Our target was an HTH luxR-type domain-containing protein from Gordonibacter, or possibly one domain of it, with this sequence: MSSKPSGEPKRADTPWRRTCRGIAELYKLSPRETEIFFLIAKGRNAEYVQQKLVISMHTAKTHIANIYHKLGVHSSQEMLSLIEMFREEDIKSQKQD

We started from this 88-residue minibinder: SGESEEERRQKKVNLLIRDIRPLIRILRDRRRARRESGLGGEEEEEEEEIERAAERFIEFFIRLLARLTPDQAIVEELERRYEEVLSQ

Modelled complex:
């Protein structure tokens, strides 16, 4: 069996998660909005967010709407397209290193 | 038949046209806030790093838009807005 990790070490982010973290920082998402952003960036819907975070459907939808407004997008499809464009530049920057 | 390459390109153009302006506004607002804040040392450096990242993304998005659309007027407008922010 794999060796025990040293406490809860930070795992290396996937390119997608690294991109999403950068977006959350740039657009000043709150800690709660950032948590929800990671879920919806994976394609999860409001129902999943409600159950995962143990909040009301109204609260989940309100947070998602606030995230959309901060990002300047009108749908999950637009949000995912925006993230992919950020990801394209992030990948190029890593290769130039 | 699904979405054509031309349809995907047009959707990307539409998104870029709508979203580059907010990114430029975000950069302007962050630069203004940093100048007006009492931030120093490590906090100021962290904010400057975010601003540099924003600059990199805005420049990339404008170049991408310029490749994908023949509409030079919108590209030139976005470049002018961006340069105005950098000169402040």
């Amino acid at each position: 069996m794999s060796s025990k990790p040293s406490g809860e070490p930070k795992r290396a982010d996937t390119p997608w998660r690294r991109t999403c973290r950068g977006i959350a920082e740039l657009y000043k998402l709150s800690p709660r909005e950032t948590e929800i952003f990671f879920l919806i960036a994976k394609g999860r819907n409001a129902e999943y967010v409600q159950q995962k975070l143990v909040i009301s459907m109204h609260t989940a939808k309100t947070h998602i709407a606030n995230i959309y407004h901060k990002l300047g997008v009108h749908s999950s499809q637009e949000m995912l397209s925006l993230i992919e464009m950020f990801r394209e530049e992030d990948i190029k920057s890593q290769k130039q290193d | 038949s699904g979405e054509s390459e031309e349809e995907r390109r047009q959707k990307k153009v539409n998104l870029l046209i709508r979203d580059i302006r907010p990114l430029i506004r975000i950069l302007r607002d962050r630069r203004r806030a940093r100048r007006e804040s009492g931030l120093g040392g490590e906090e100021e450096e962290e904010e400057e790093e975010i601003e540099r990242a924003a600059e990199r993304f805005i420049e990339f998005f404008i170049r991408l838009l310029a490749r994908l659309t023949p509409d030079q007027a919108i590209v030139e407008e976005l470049e002018r807005r961006y340069e105005e922010v950098l000169s402040q």

The site brought together two parts of the target chain. One ran from Glu25 to Lys28. The other began at Lys70, passed through a loop at His74, and continued along a helix from Glu78 to Ser93, where the greasy Leu82, Met85 and Phe86 lay close to the acidic Glu88, Glu89 and Asp90. The binder met this surface with its first and second helices. All the structures and binding effects that follow came from building and evaluating interfaces in a computer, and none was measured.

The first candidate carried Arg30→Tyr, in the binder's first helix, and predicted affinity decreased. The arginine had hydrogen-bonded to the backbone of the target's Glu25 and Leu26 and rested against Lys28, despite their like charges. With tyrosine, the model found no reliable placement for the binder. A rigid ring probably could not reach the backbone as the long, flexible arginine had. The starting design remained the current lead.

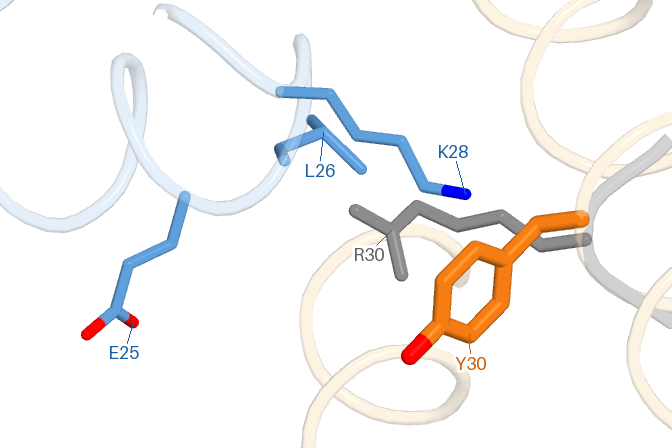
Arg30→Tyr, overlaid on the earlier pose near the target's Glu25, Leu26 and Lys28, with the old side chain gray, the new one orange and target residues blue. Only one of the repeated predictions is pictured each time, with dashes for its possible hydrogen bonds; the text goes by what most predictions agree on, which may be fewer bonds.

Phe61→Leu, in the second helix, was predicted to be very harmful. The phenylalanine had packed against the target's Met85 and Phe86, and the variant had no convincing pose. Leucine kept the hydrophobic character, so the loss may have come from giving up the ring's reach and flat face.

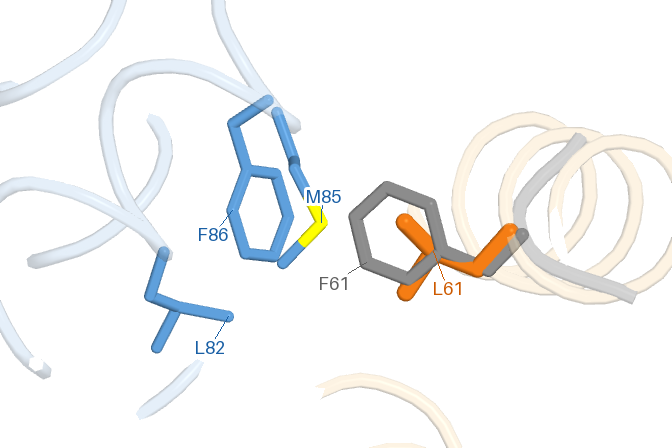
Phe61→Leu, overlaid on the earlier pose, with the target's Leu82, Met85 and Phe86.

Back on the first helix, Leu15→Phe made the binder less likely to bind, by the model. Leucine had nestled against the target's Ser81, Leu82 and Met85. The new complex was too uncertain to read, but a ring may have been a poor fit for that spot on the helix.

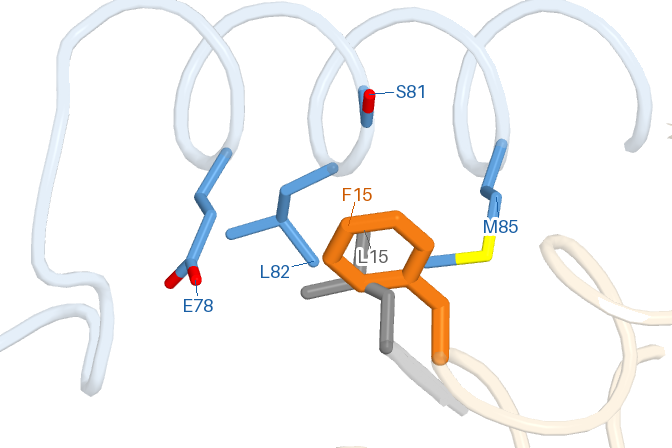
Leu15→Phe beside the target's Glu78, Ser81, Leu82 and Met85.

Predicted affinity also fell with Leu15→Arg. The target's Glu78 offered a possible charge partner nearby, yet no dependable pose emerged. Placing a charge against Leu82 and Met85 was presumably a poor exchange for leucine's nonpolar packing.

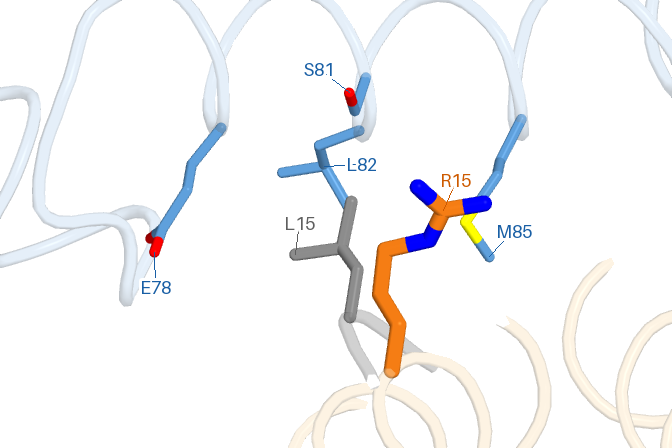
Leu15→Arg with the target's Glu78, Ser81, Leu82 and Met85.

The next candidate, Phe61→Trp, was far less likely to bind, by the model. Tryptophan supplied a larger aromatic surface for the target's Met85 and Phe86, but the binder's position became uncertain. With both a smaller and a larger side chain faring badly, this space seemed closely matched to phenylalanine.

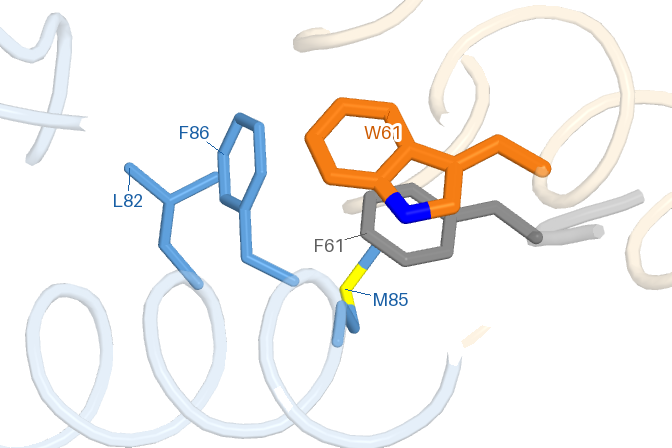
Phe61→Trp next to the target's Leu82, Met85 and Phe86.

One helical turn away, Phe57→Leu sharply decreased predicted affinity. The ring had lain across the target's Phe86, Glu89 and Asp90, where the hydrophobic patch met its acidic border. The leucine variant did not dock convincingly, perhaps because the shorter side chain could not span that surface.

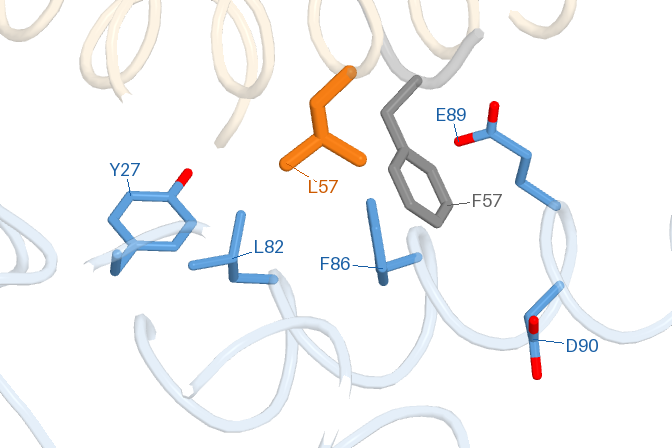
Phe57→Leu among the target's Tyr27, Leu82, Phe86, Glu89 and Asp90.

Leu16→Glu was predicted to do considerable harm. This first-helix leucine had touched the target's Met85, as had the binder's Lys12, Leu15 and Phe61. No trustworthy pose remained after the edit. A carboxylate is costly to take out of water, and it probably suited this cluster around the methionine poorly.

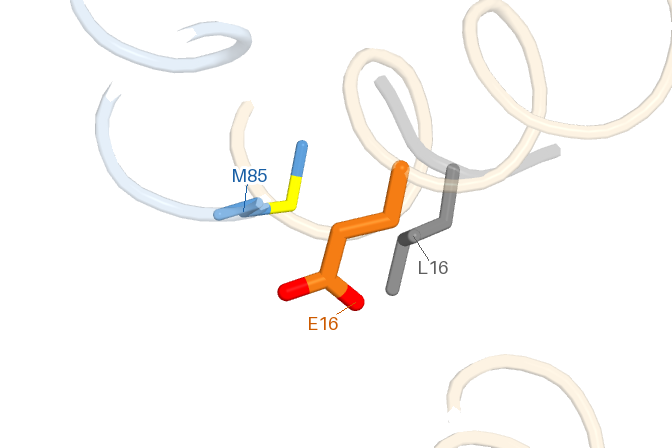
Leu16→Glu, overlaid on the earlier pose, beside the target's Met85.

With Glu83→Gln, in the binder's third helix, predicted affinity increased greatly. Neither side chain made a consistent contact with the target, so the contacts did not explain the result. Removing a negative charge might have eased long-range repulsion from the acidic site or affected the binder's own fold, but both were guesses. This candidate became the current lead.

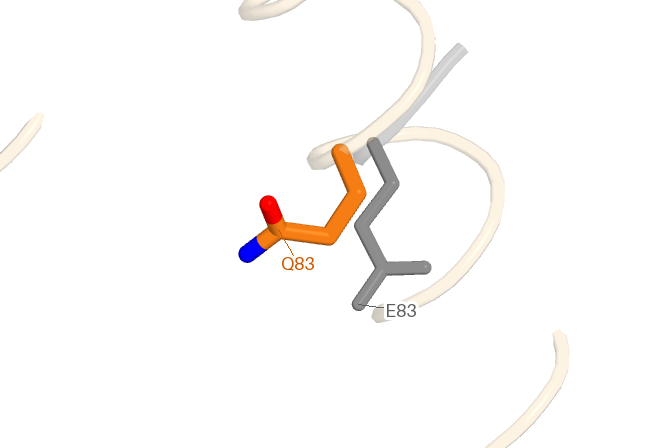
Glu83→Gln, with no target residue close enough to be drawn.

On that background, Leu16→Phe caused a steep drop in predicted affinity. The leucine's contact with the target's Met85 gave way to an interface the model could not settle. Since both glutamate and a hydrophobic ring had done badly here, the position appeared to depend on leucine's shape as well as its greasiness.

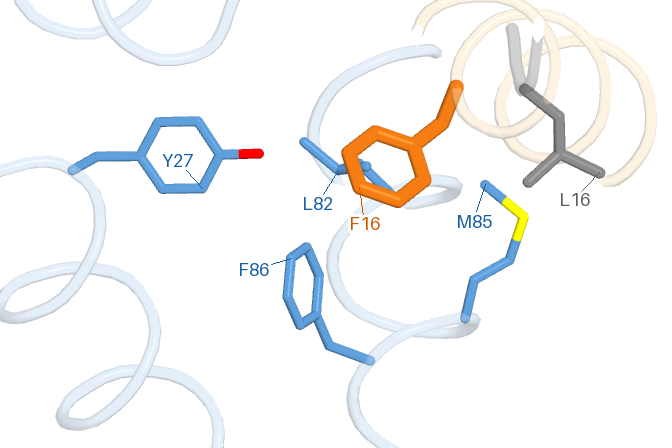
Leu16→Phe, overlaid on the earlier pose, with the target's Tyr27, Leu82, Met85 and Phe86.

Phe57→Tyr made the binder much more likely to bind, by the model. Tyrosine preserved the packing on the target's Phe86, Glu89 and Asp90 and added a hydrogen bond to Asp90. The binder's Phe61 also picked up a contact with the target's Leu82. Taken with the leucine result, this suggested that the ring supplied the fit while the hydroxyl made use of the acidic border. The current lead now carried Phe57→Tyr/Glu83→Gln.

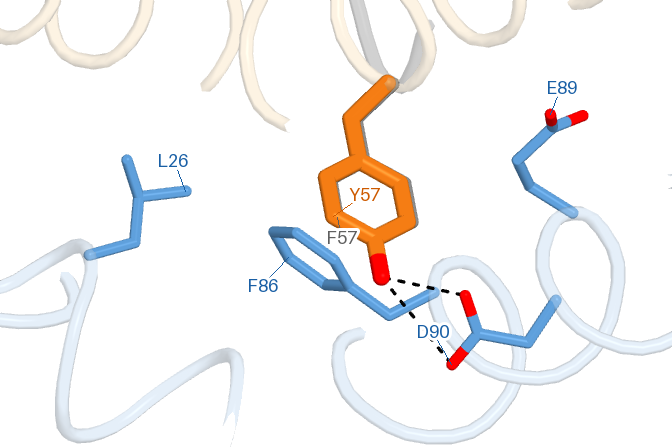
Phe57→Tyr with the target's Leu26, Phe86, Glu89 and Asp90.

Further along the second helix, Phe60→Leu was predicted to be strongly harmful. In the starting design, this ring had rested on the target's Glu88, Glu89 and Lys92. The variant could not be placed with confidence. Charged side chains have nonpolar stems, and a broad ring may have covered these better than leucine could.

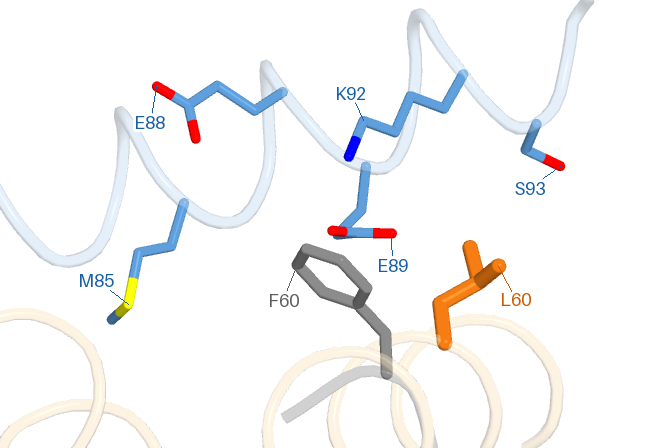
Phe60→Leu near the target's Met85, Glu88, Glu89, Lys92 and Ser93.

Predicted affinity decreased steeply for Ile50→Ala, earlier in the same helix. Isoleucine had packed against the target's Leu26, and the alanine variant lacked a credible pose. A lone methyl group was probably too short to maintain that contact.

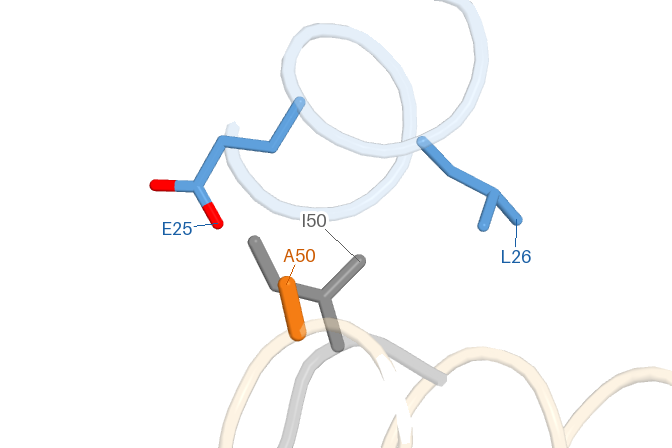
Ile50→Ala beside the target's Glu25 and Leu26.

Leu15→His left the binder far less likely to bind, by the model. Histidine lay against the target's Glu78, abandoning leucine's contacts with Ser81, Leu82 and Met85. Elsewhere, the binder's Arg18, Arg30 and Leu64 lost their packing on the target's His74, Lys28 and Met85, respectively. Together with phenylalanine and arginine, this pointed to a need for a compact aliphatic side chain at position 15.

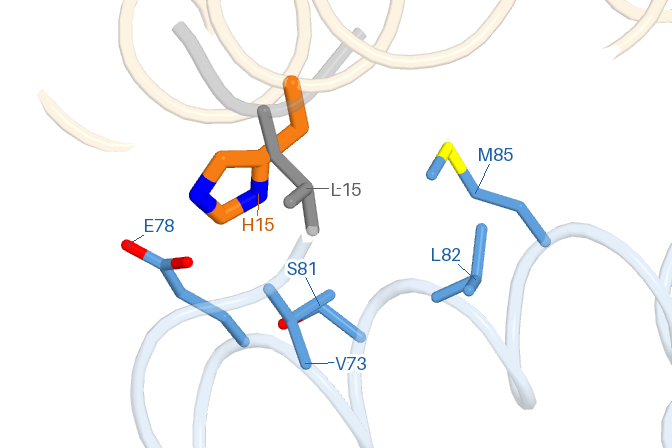
Leu15→His with the target's Val73, Glu78, Ser81, Leu82 and Met85.

In the first helix, Leu23→Pro was predicted to be very harmful. Leucine had bridged the two parts of the site, touching the target's Leu26, Tyr27 and Phe86, and the variant gave no reliable complex. Proline has less reach and lacks the backbone NH that a helix uses. Coming directly after the binder's Pro22, it may have distorted the helix as well as removing the packing.

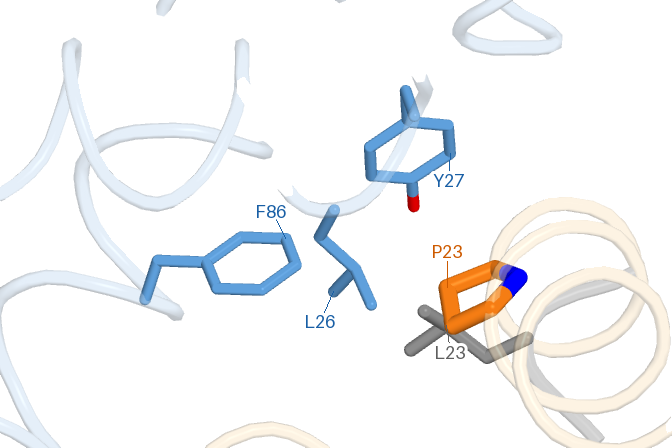
Leu23→Pro, overlaid on the earlier pose, near the target's Leu26, Tyr27 and Phe86.

Ile26→Thr brought a large decrease in predicted affinity. The binder's isoleucine had packed on the target's Leu26 and Tyr27, whereas threonine only grazed Leu26. The binder's Arg18 gained a hydrogen bond to the target's His74, and Arg67 no longer sat near the like-charged target Lys92, but Phe61 lost its contact with Leu82. The hydrophobic coverage given up by the smaller, polar side chain apparently outweighed any gains.

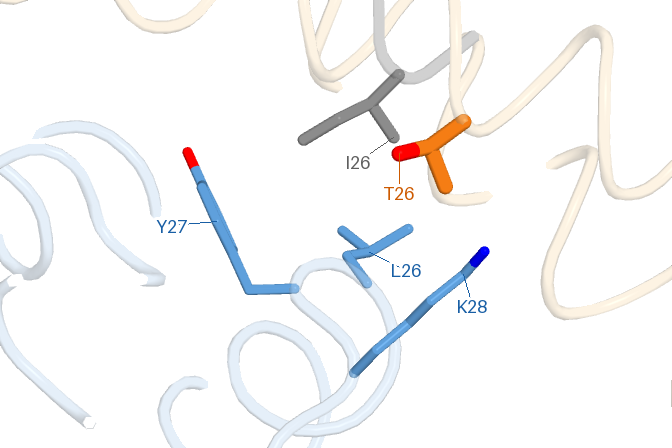
Ile26→Thr facing the target's Leu26, Tyr27 and Lys28.

The model judged Arg30→Gln much less likely to bind. Glutamine replaced the like-charge pairing with the target's Lys28 by a hydrogen bond, and the binder's Lys12 gained a salt bridge to the target's Glu88. However, arginine's backbone hydrogen bonds to Glu25 and Leu26 disappeared, along with its packing. The binder's Ile26 and Ile50 also came away from the target's Leu26, and Phe61 from Leu82. As with tyrosine, the likely lesson was that arginine's hold on the backbone mattered more than the nearby repulsion.

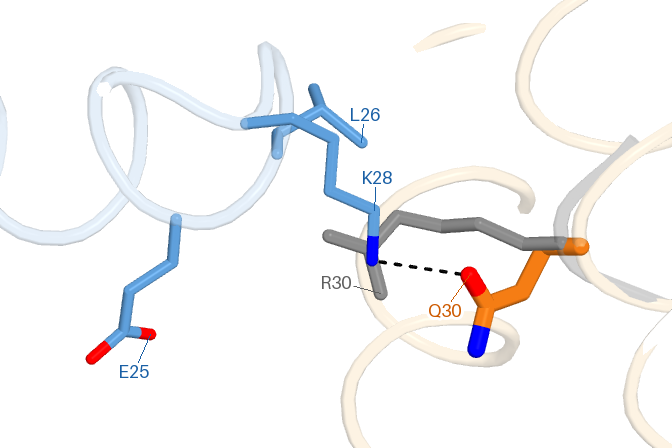
Arg30→Gln with the target's Glu25, Leu26 and Lys28.

Pro22→Ile, in the first helix, was predicted to be helpful. Proline had made no lasting contact, while isoleucine packed on the target's Tyr27. The binder's Asp19 also gained a hydrogen bond to that tyrosine, although Arg56 lost its salt bridge to the target's Glu89. The benefit could have come from covering Tyr27, from a more regular helix, or from both. This edit joined the current lead.

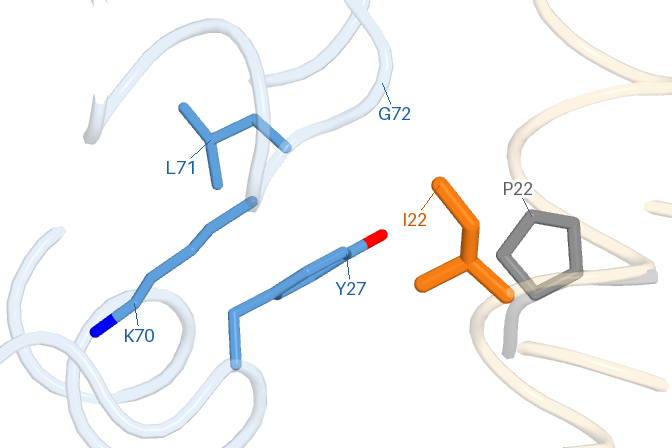
Pro22→Ile beside the target's Tyr27, Lys70, Leu71 and Gly72.

That made Pro22→Ile/Phe57→Tyr/Glu83→Gln the best design overall, with a confidently modelled interface and a predicted affinity far above the starting design's. Its sequence was: SGESEEERRQKKVNLLIRDIRILIRILRDRRRARRESGLGGEEEEEEEEIERAAERYIEFFIRLLARLTPDQAIVEELERRYQEVLSQ

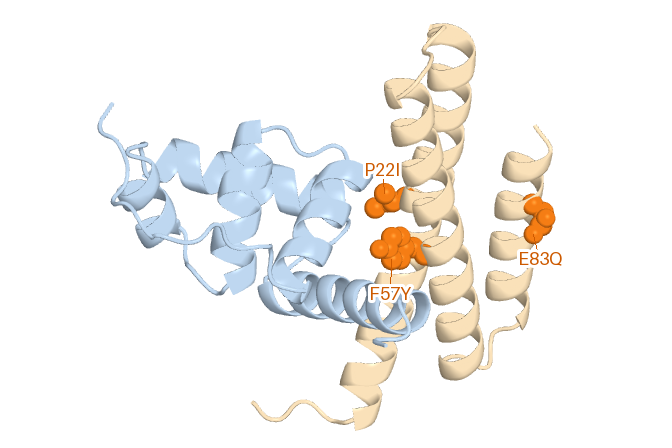
The whole final complex, with the target pale blue, the binder pale orange and the side chains that differ from the start as orange spheres.

So what did this target want? The predictions favored close hydrophobic coverage of its Leu82, Met85 and Phe86, with leucines at binder positions 15 and 16 and phenylalanine at 61. Around the target's Glu25, Leu26 and Tyr27, they favored the binder's Ile22, Leu23, Ile26 and Ile50, with Arg30 reaching the backbone. At the acidic border they favored rings: phenylalanine at binder position 60, and tyrosine at 57 to hydrogen-bond with the target's Asp90. Away from the interface, they preferred glutamine to glutamate at binder position 83, for reasons that stayed unclear.

The predictions argued against rings or charges at binder positions 15 and 16, resizing Phe61, trading the interface rings for leucine, shrinking Ile26 or Ile50, and placing proline at 22 or 23. They also argued against giving up Arg30 merely to relieve a like-charge contact.